# A minibinder on the strands and loops of a Clostridium RHS repeat protein

The binder covered a surface of β-strands and loops on an RHS repeat protein from Clostridium, rich in tyrosines, asparagines and basic side chains. The 66-residue minibinder met it mainly through helix 1, the loop after it, and helix 3. All structures were computed, and so was every judgment of whether a mutation helped, hurt or preserved binding; nothing was measured.

Target sequence, possibly one domain of the protein: MLSPYAYDLNGNRIEKVSSKHKNNYTYDSMNRLKDSSYDGRQESFTYDKVGNRLTKTTNGITDKYVYNVKNQLKELHQDSSTNLFTYDKQGNTIKEESNLGAKTFE

Starting binder: SDPYLRYIQQAAAFDDLREAMRFALENKDKLSEQARNFARNMAQQYLPIAKPKDAREIRRFLRRFQ

Folding the sequences together gives this model.
Amino acid sequence: MLSPYAYDLNGNRIEKVSSKHKNNYTYDSMNRLKDSSYDGRQESFTYDKVGNRLTKTTNGITDKYVYNVKNQLKELHQDSSTNLFTYDKQGNTIKEESNLGAKTFE
Amino acid sequence: SDPYLRYIQQAAAFDDLREAMRFALENKDKLSEQARNFARNMAQQYLPIAKPKDAREIRRFLRRFQ
């Protein structure tokens, strides 16, 4: 049985083939996912120094991310909205707040 | 160095999100703090754009991954 995956010399998956799609992936010099393409969707990512995703661009639209000092997602900025997250000491999300209203998690 | 984080990072594309979440849950007790944060952040980053079926799976992952 042939593997649906192809890999580069560093062991990163660069291709995934299914019955319906062929997906391609590229990586930065630190082996972190940089670009992903499949079936009309293009994603690209940038990172901060500790490896958190700073941006995600999907088909030309860029989302931006801000993290707290524990590297937990604090702010998610999209074209027309912003979501804010807070956490308990165990890392569970306890509140999500947006410019459209506050949302609380249990 | 960290093979669990590396695998999750490789599967962190939208089309592999389900596999990344599955792997993170299956190996939950073996993940470093960095790998756990990456998996949680990844799921939250896709939640706002997910269709209802996918969003339900992501929220279930977030509840179980705590």
């Amino acid at each position: 049985m042939l593997s649906p995956y192809a890999y580069d010399l560093n062991g990163n998956r660069i291709e995934k083939v299914s019955s319906k799609h062929k997906n391609n992936y590229t990586y930065d010099s630190m082996n972190r996912l940089k670009d992903s393409s499949y079936d009309g969707r293009q994603e690209s990512f940038t990172y901060d120094k500790v490896g958190n995703r700073l941006t995600k661009t999907t088909n030309g639209i860029t989302d931006k991310y801000v993290y707290n000092v524990k590297n937990q997602l604090k702010e998610l900025h999209q074209d027309s909205s912003t979501n804010l997250f807070t956490y308990d000491k165990q890392g569970n999300t306890i509140k999500e707040e947006s410019n459209l209203g506050a949302k609380t998690f249990e | 160095s960290d093979p669990y984080l590396r695998y999750i990072q490789q599967a962190a594309a939208f089309d592999d999100l389900r596999e990344a979440m599955r792997f993170a849950l299956e190996n939950k007790d073996k993940l470093s703090e960095q790998a756990r944060n990456f998996a949680r952040n990844m799921a939250q980053q896709y939640l706002p754009i997910a269709k209802p079926k996918d969003a339900r799976e992501i929220r279930r992952f977030l509840r179980r991954f705590q």

Each round put one mutation into the working design, the best binder up to that point, and compared the two.

## Polar contacts of the loop and helices 1 and 3

Round 1 tried D15N in the binder's loop, where the aspartate hydrogen-bonded to target N23 and Y25 and rested against Y38. In terms of predicted binding, D15N was a large step backward. The variant had no reliable pose, so its contacts could not be read. Asparagine has the same reach as aspartate, and its neutral amide may have been a poorer partner for those two hydrogen bonds.

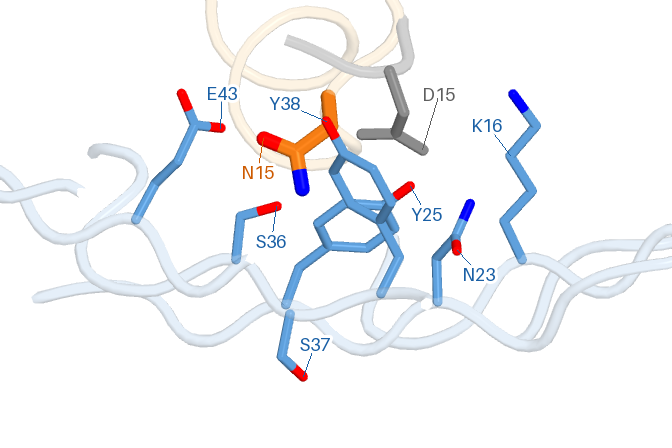
D15N overlaid on the earlier pose near target N23, Y25 and Y38, with the old side chain gray, the new one orange and target residues blue. Dashes in these pictures mark polar contacts in a single prediction; the text follows the consensus of the predictions, so the two can differ.

Round 2 made Y46R in helix 3. The tyrosine hydrogen-bonded to target E43 and lay against E43 and K56. According to the prediction, the variant bound far worse than the working design. The arginine sat near target R53, and the backbone hydrogen bonds from binder Q10, A12 and F14 disappeared. Repulsion between the two arginines probably added to the cost of losing the tyrosine.

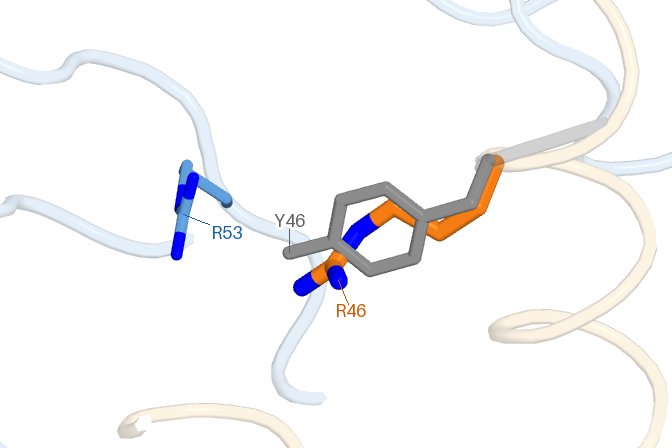
Y46R near target R53, with the old binder overlaid on the new pose.

Round 3 tested R6M in helix 1, where the arginine hydrogen-bonded to target N12 and the backbone of N10. The computed binding outlook was strongly negative. No dependable placement emerged. Methionine is long and flexible but cannot donate hydrogen bonds, which this asparagine-rich target loop likely needed.

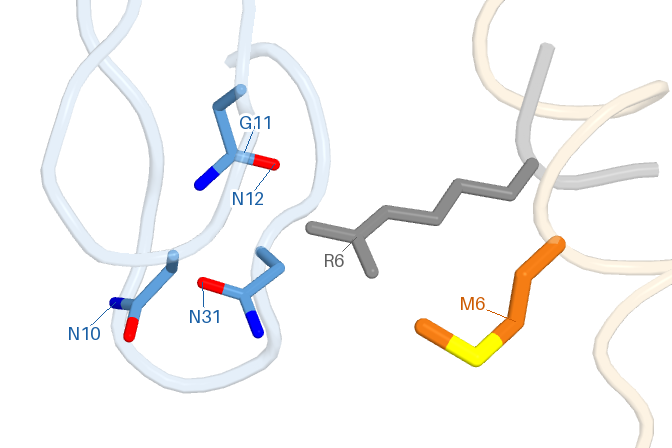
R6M beside target N10, G11, N12 and N31.

Round 4 introduced N37R in helix 3, replacing an asparagine that hydrogen-bonded to the backbone of target K70. The mutation was predicted to weaken binding sharply. The model could not place this variant with confidence either. A long, positive side chain may have been unwelcome so near a target lysine.

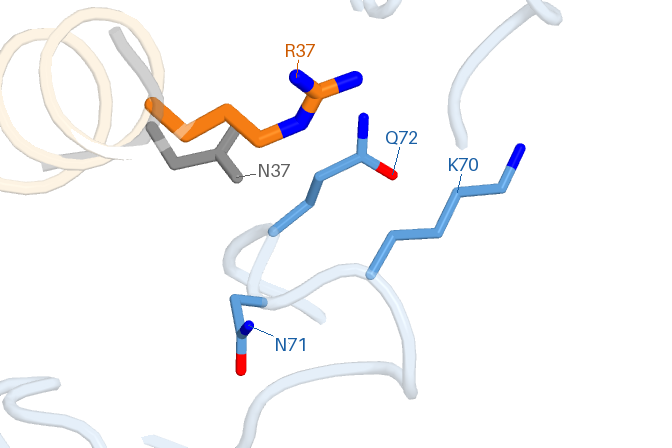
N37R overlaid on the earlier pose, beside target K70, N71 and Q72.

## The loop and the C-terminus

Round 5 tried D15Q, again replacing the aspartate that touched target N23, Y25 and Y38. In the model, D15Q seemed to enhance affinity, and it was carried forward. The glutamine kept only the contact with Y38, but its neighbors gained: binder D16 settled against target Y25, and binder E19 formed salt bridges with target R13 and K16. A negative charge at position 15 was evidently not required. Given the asparagine result, the extra methylene probably mattered, perhaps by letting the loop sit differently.

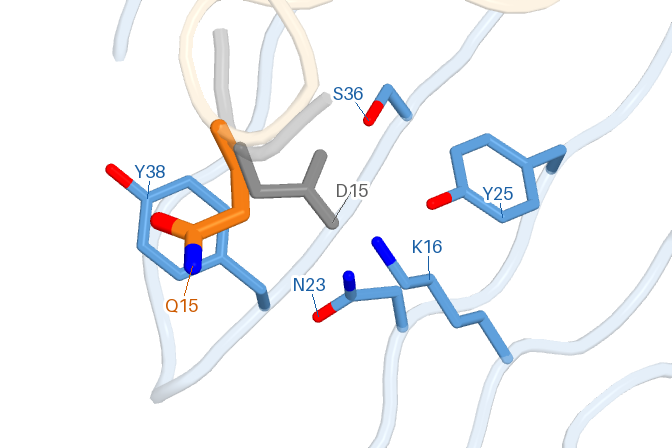
D15Q among target K16, N23, Y25, S36 and Y38.

Round 6 made Q66S at the binder's last residue, which leaned on target N92. The computed verdict on binding was steady, and the working design kept its glutamine. Serine only grazed N92, suggesting that this terminal contact contributed little.

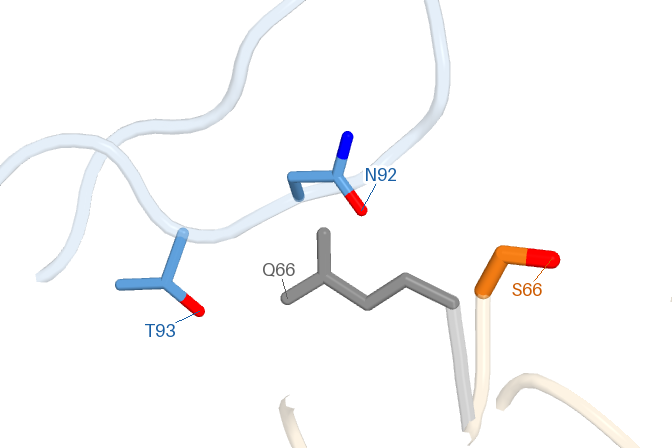
Q66S beside target N92 and T93.

## The central stretch of helix 3

Round 7 tested N41S. The asparagine nestled against target Y67, Q72 and L73 and hydrogen-bonded to the backbone of N71 and L73. For predicted binding, this was a major setback. Serine made a hydrogen bond to Y67 instead, while binder Q44 shifted its packing from target F85 to L73. An amide can both donate to and accept from an exposed backbone, and the shorter hydroxyl probably could not bridge the same groups.

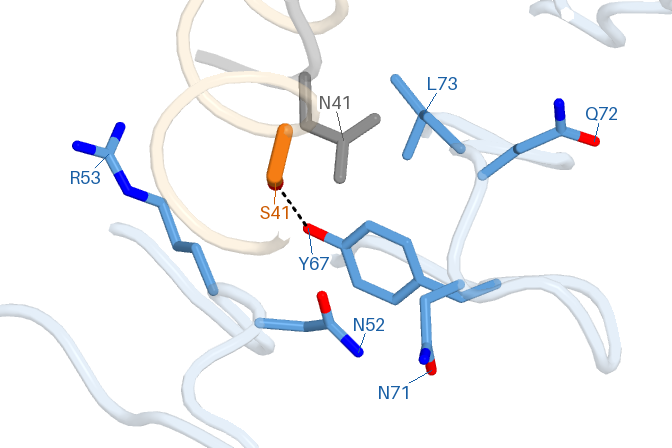
N41S among target Y67, N71, Q72 and L73.

Round 8 introduced L47F, where the leucine only brushed target E96. The prediction had this variant binding much worse than the working design, and it offered no trustworthy pose. So slight a contact did not explain the loss, though the larger ring might have disturbed the binder's own packing.

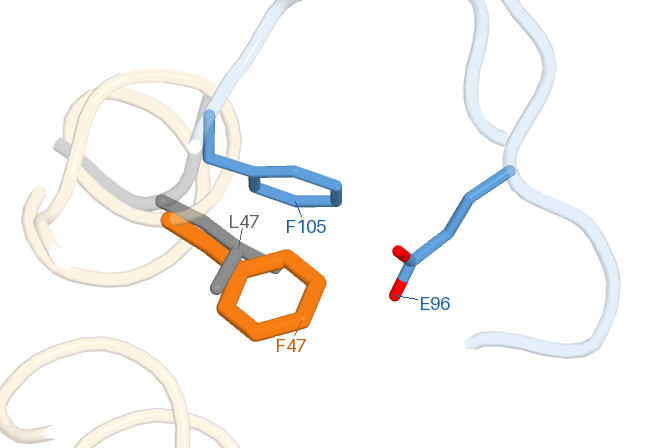
L47F overlaid on the earlier pose, near target E96 and F105.

Round 9 tried Y46F on the tyrosine that hydrogen-bonded to target E43 and rested on K56. The modelled outlook for binding was very unfavorable. No well-defined complex was found. Because phenylalanine lacks only the hydroxyl, that group appeared to be important.

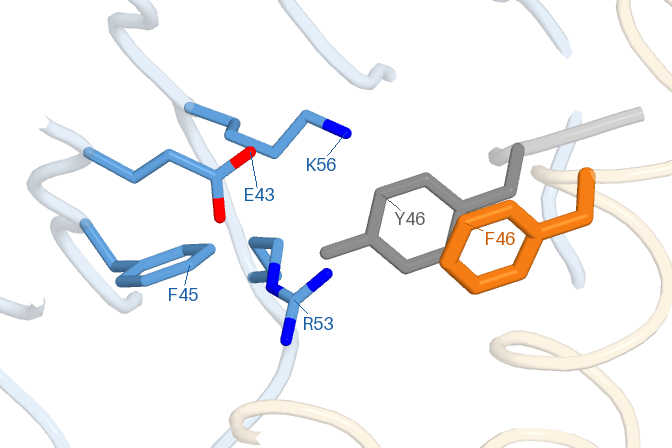
Y46F among target E43, F45, R53 and K56.

## Helix 1 and binder position 46

Round 10 made Q9Y in helix 1, where the glutamine had only glancing contact with target R32, L33 and G51. The mutation improved predicted binding and joined D15Q in the working design. The tyrosine packed against target R32 and Y47 and hydrogen-bonded to the backbone of G51. It likely filled underused space, with the ring supplying contact area and the hydroxyl securing its tip.

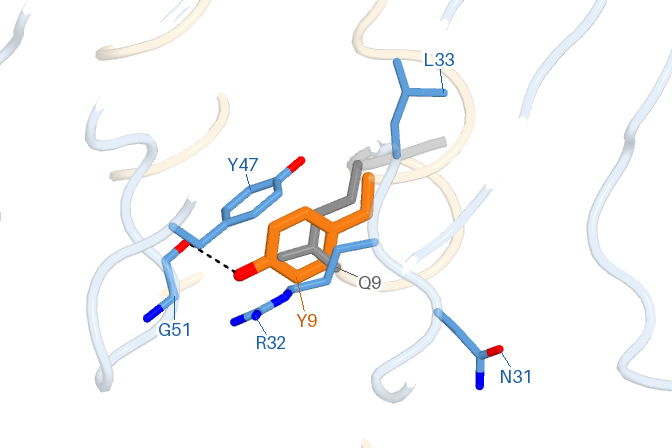
Q9Y among target R32, L33, Y47 and G51.

Round 11 tested Y46F in this new background, where the tyrosine hydrogen-bonded to target R53 and still lay on K56. The mutation seemed to diminish computed affinity greatly. Phenylalanine held no consistent contact with the target. Binder Q44 and P48 picked up some packing, but Q10, A12 and Q15 each lost a hydrogen bond. The hydroxyl's modelled partner differed between backgrounds, yet in both it appeared to help seat the binder.

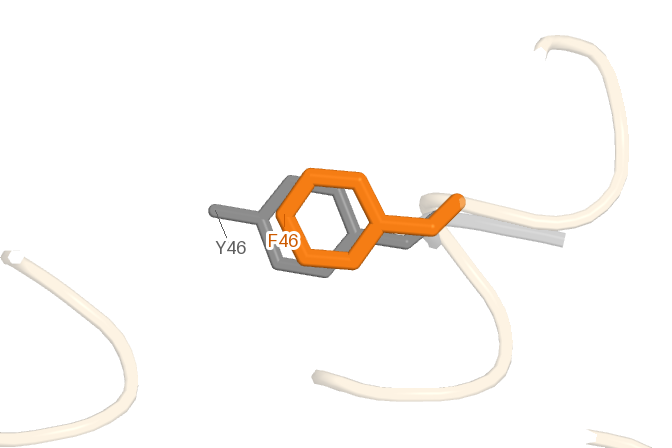
Y46F, with the old binder overlaid on the new pose and no target residue near enough to draw.

Round 12 introduced A12I in helix 1, where the alanine's backbone hydrogen-bonded to target R53. The predicted verdict was that binding worsened severely, and the pose was left uncertain. Isoleucine has the same backbone groups, so its branched bulk probably prevented the close approach that this bond required.

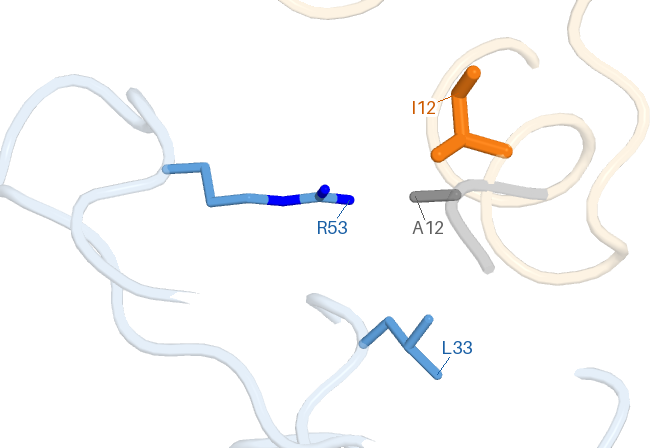
A12I beside target L33 and R53.

## The first turns of helix 3 and the loop

Round 13 tried F38Q in helix 3, where the ring lay against target R53. In binding terms, the variant was computed to fall far behind the working design. Glutamine hydrogen-bonded to target N52 instead, and binder Q10 lost its backbone bond to target R13. New contacts, including a salt bridge from binder R59 to target E96, did not compensate. An aromatic face suits arginine's flat, charged end, and that pairing was probably the key loss.

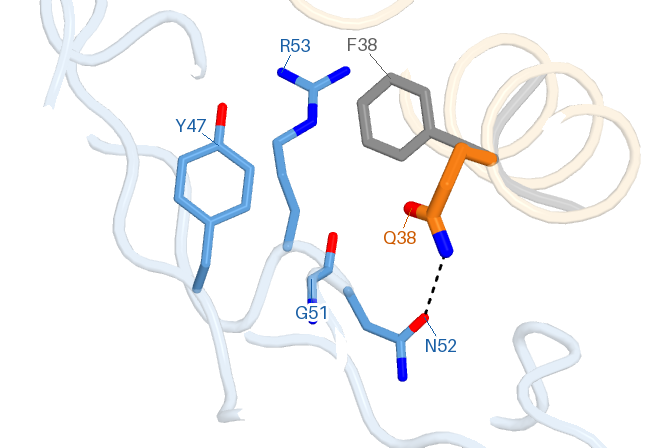
F38Q near target Y47, G51, N52 and R53.

Round 14 made Q15M in the loop. In the working design, the glutamine now touched target N23 and Y38 and hydrogen-bonded to S36. The variant was predicted to bind far less well. Methionine kept only the Y38 contact, while binder D16 lost its packing on target Y25 and binder Y46 its bond to target R53. Together with the earlier rounds, this suggested that glutamine's advantage needed both its length and its polar tip.

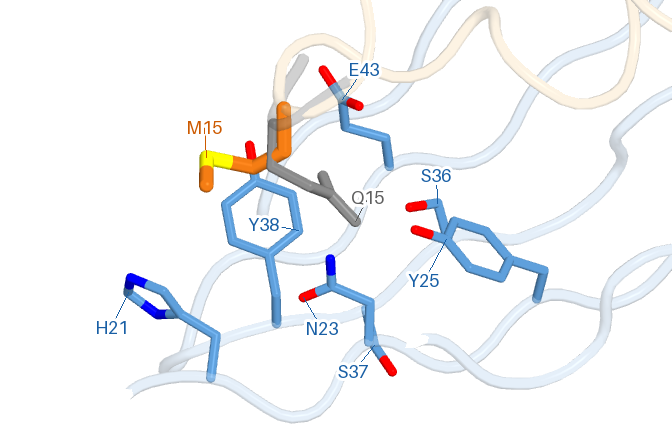
Q15M among target N23, Y25, S36 and Y38.

Round 15 tested F38L, again on the ring that covered target R53. The predicted outlook for binding was very poor. Leucine scarcely reached R53, and binder R6, Q15 and D16 each lost a contact, despite gains at Q45 and R59. With polar and aliphatic replacements both faring badly, the site appeared to need the broad ring, and hydrophobicity alone was not enough.

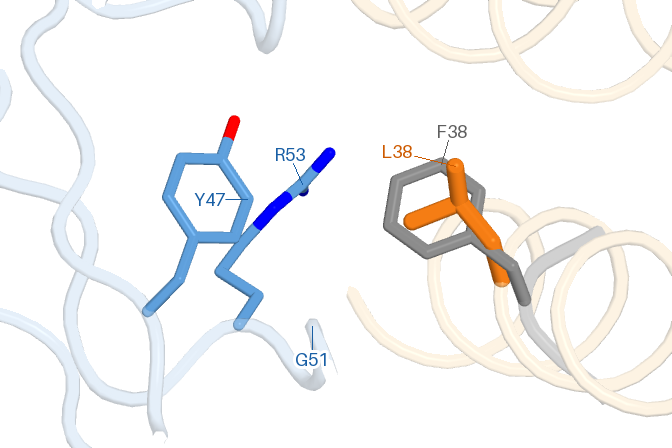
F38L near target Y47, G51 and R53.

Round 16 introduced N37L at the asparagine bonded to the backbone of target K70. It had no appreciable effect on predicted binding and was not kept. Leucine leaned on target N71, and binder F38, Q45 and Y46 gained contacts with target Y47 or R53. The K70 hydrogen bond thus looked replaceable, which pointed to charge or length as the trouble with arginine in round 4.

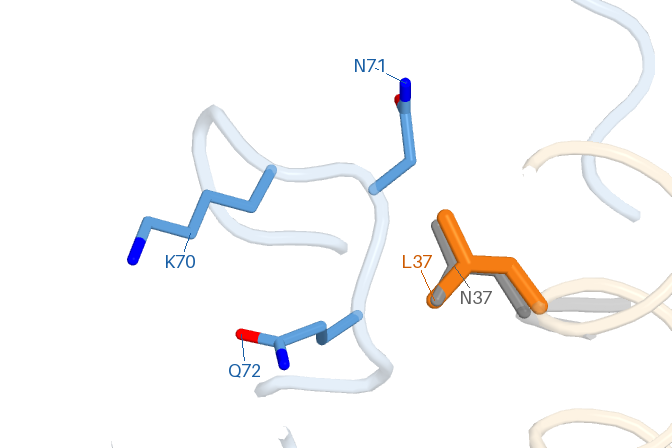
N37L beside target K70, N71 and Q72.

Round 17 tried R40K in helix 3, where the arginine hydrogen-bonded to the backbone of target G91. The change seemed to leave computed affinity intact, and the working design retained arginine. Lysine made the same bond, so either long, positive donor apparently served.

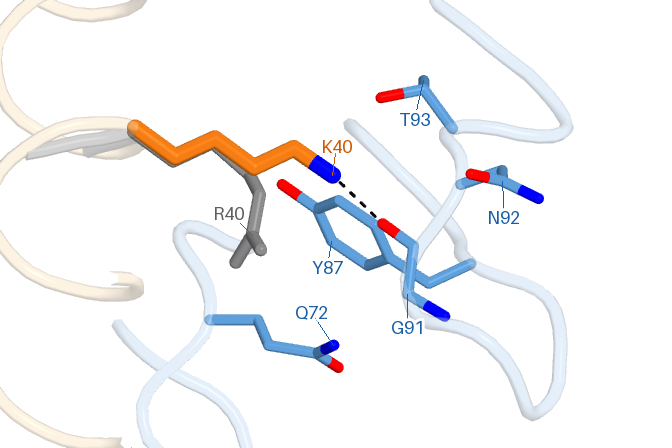
R40K near target Y87, G91, N92 and T93.

## What the target surface favored

The best design overall was D15Q+Q9Y. It had a confidently modelled interface and was predicted to bind far better than the starting binder.

Final binder: SDPYLRYIYQAAAFQDLREAMRFALENKDKLSEQARNFARNMAQQYLPIAKPKDAREIRRFLRRFQ

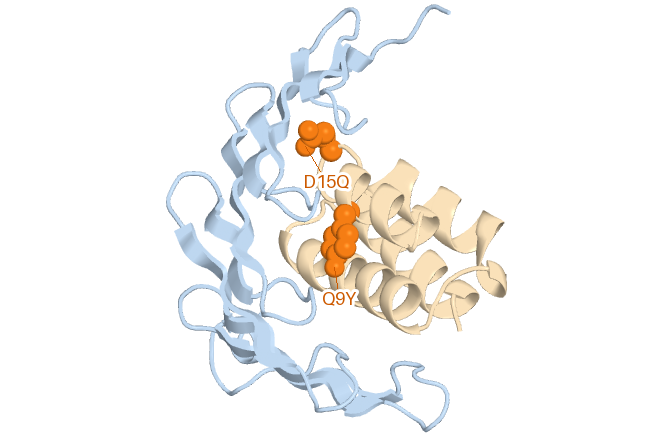
The final complex, with the target pale blue, the binder pale orange and the side chains from D15Q+Q9Y as orange spheres.

Around target R53, the predictions favored a close fit: a small residue at binder position 12, an aromatic ring at 38, and tyrosine with its hydroxyl at 46. Along the target's loops, they favored side chains able to hydrogen-bond to exposed backbone, namely binder R6, N41 and Y9, with the tyrosine also packing on target R32 and Y47. At position 15, glutamine was the best residue tried, and its acidic neighbors D16 and E19, though never mutated, paired with the basic patch at target R13 and K16.

The predictions tolerated leucine at binder position 37, lysine at 40 and serine at 66. They disfavored arginine at 37 or 46, near the target's own positive charges, and added bulk at 12 or 47. They also went against removing the ring at 38, shortening the side chain at 15 or 41, and stripping the polar group from 6, 15 or 46.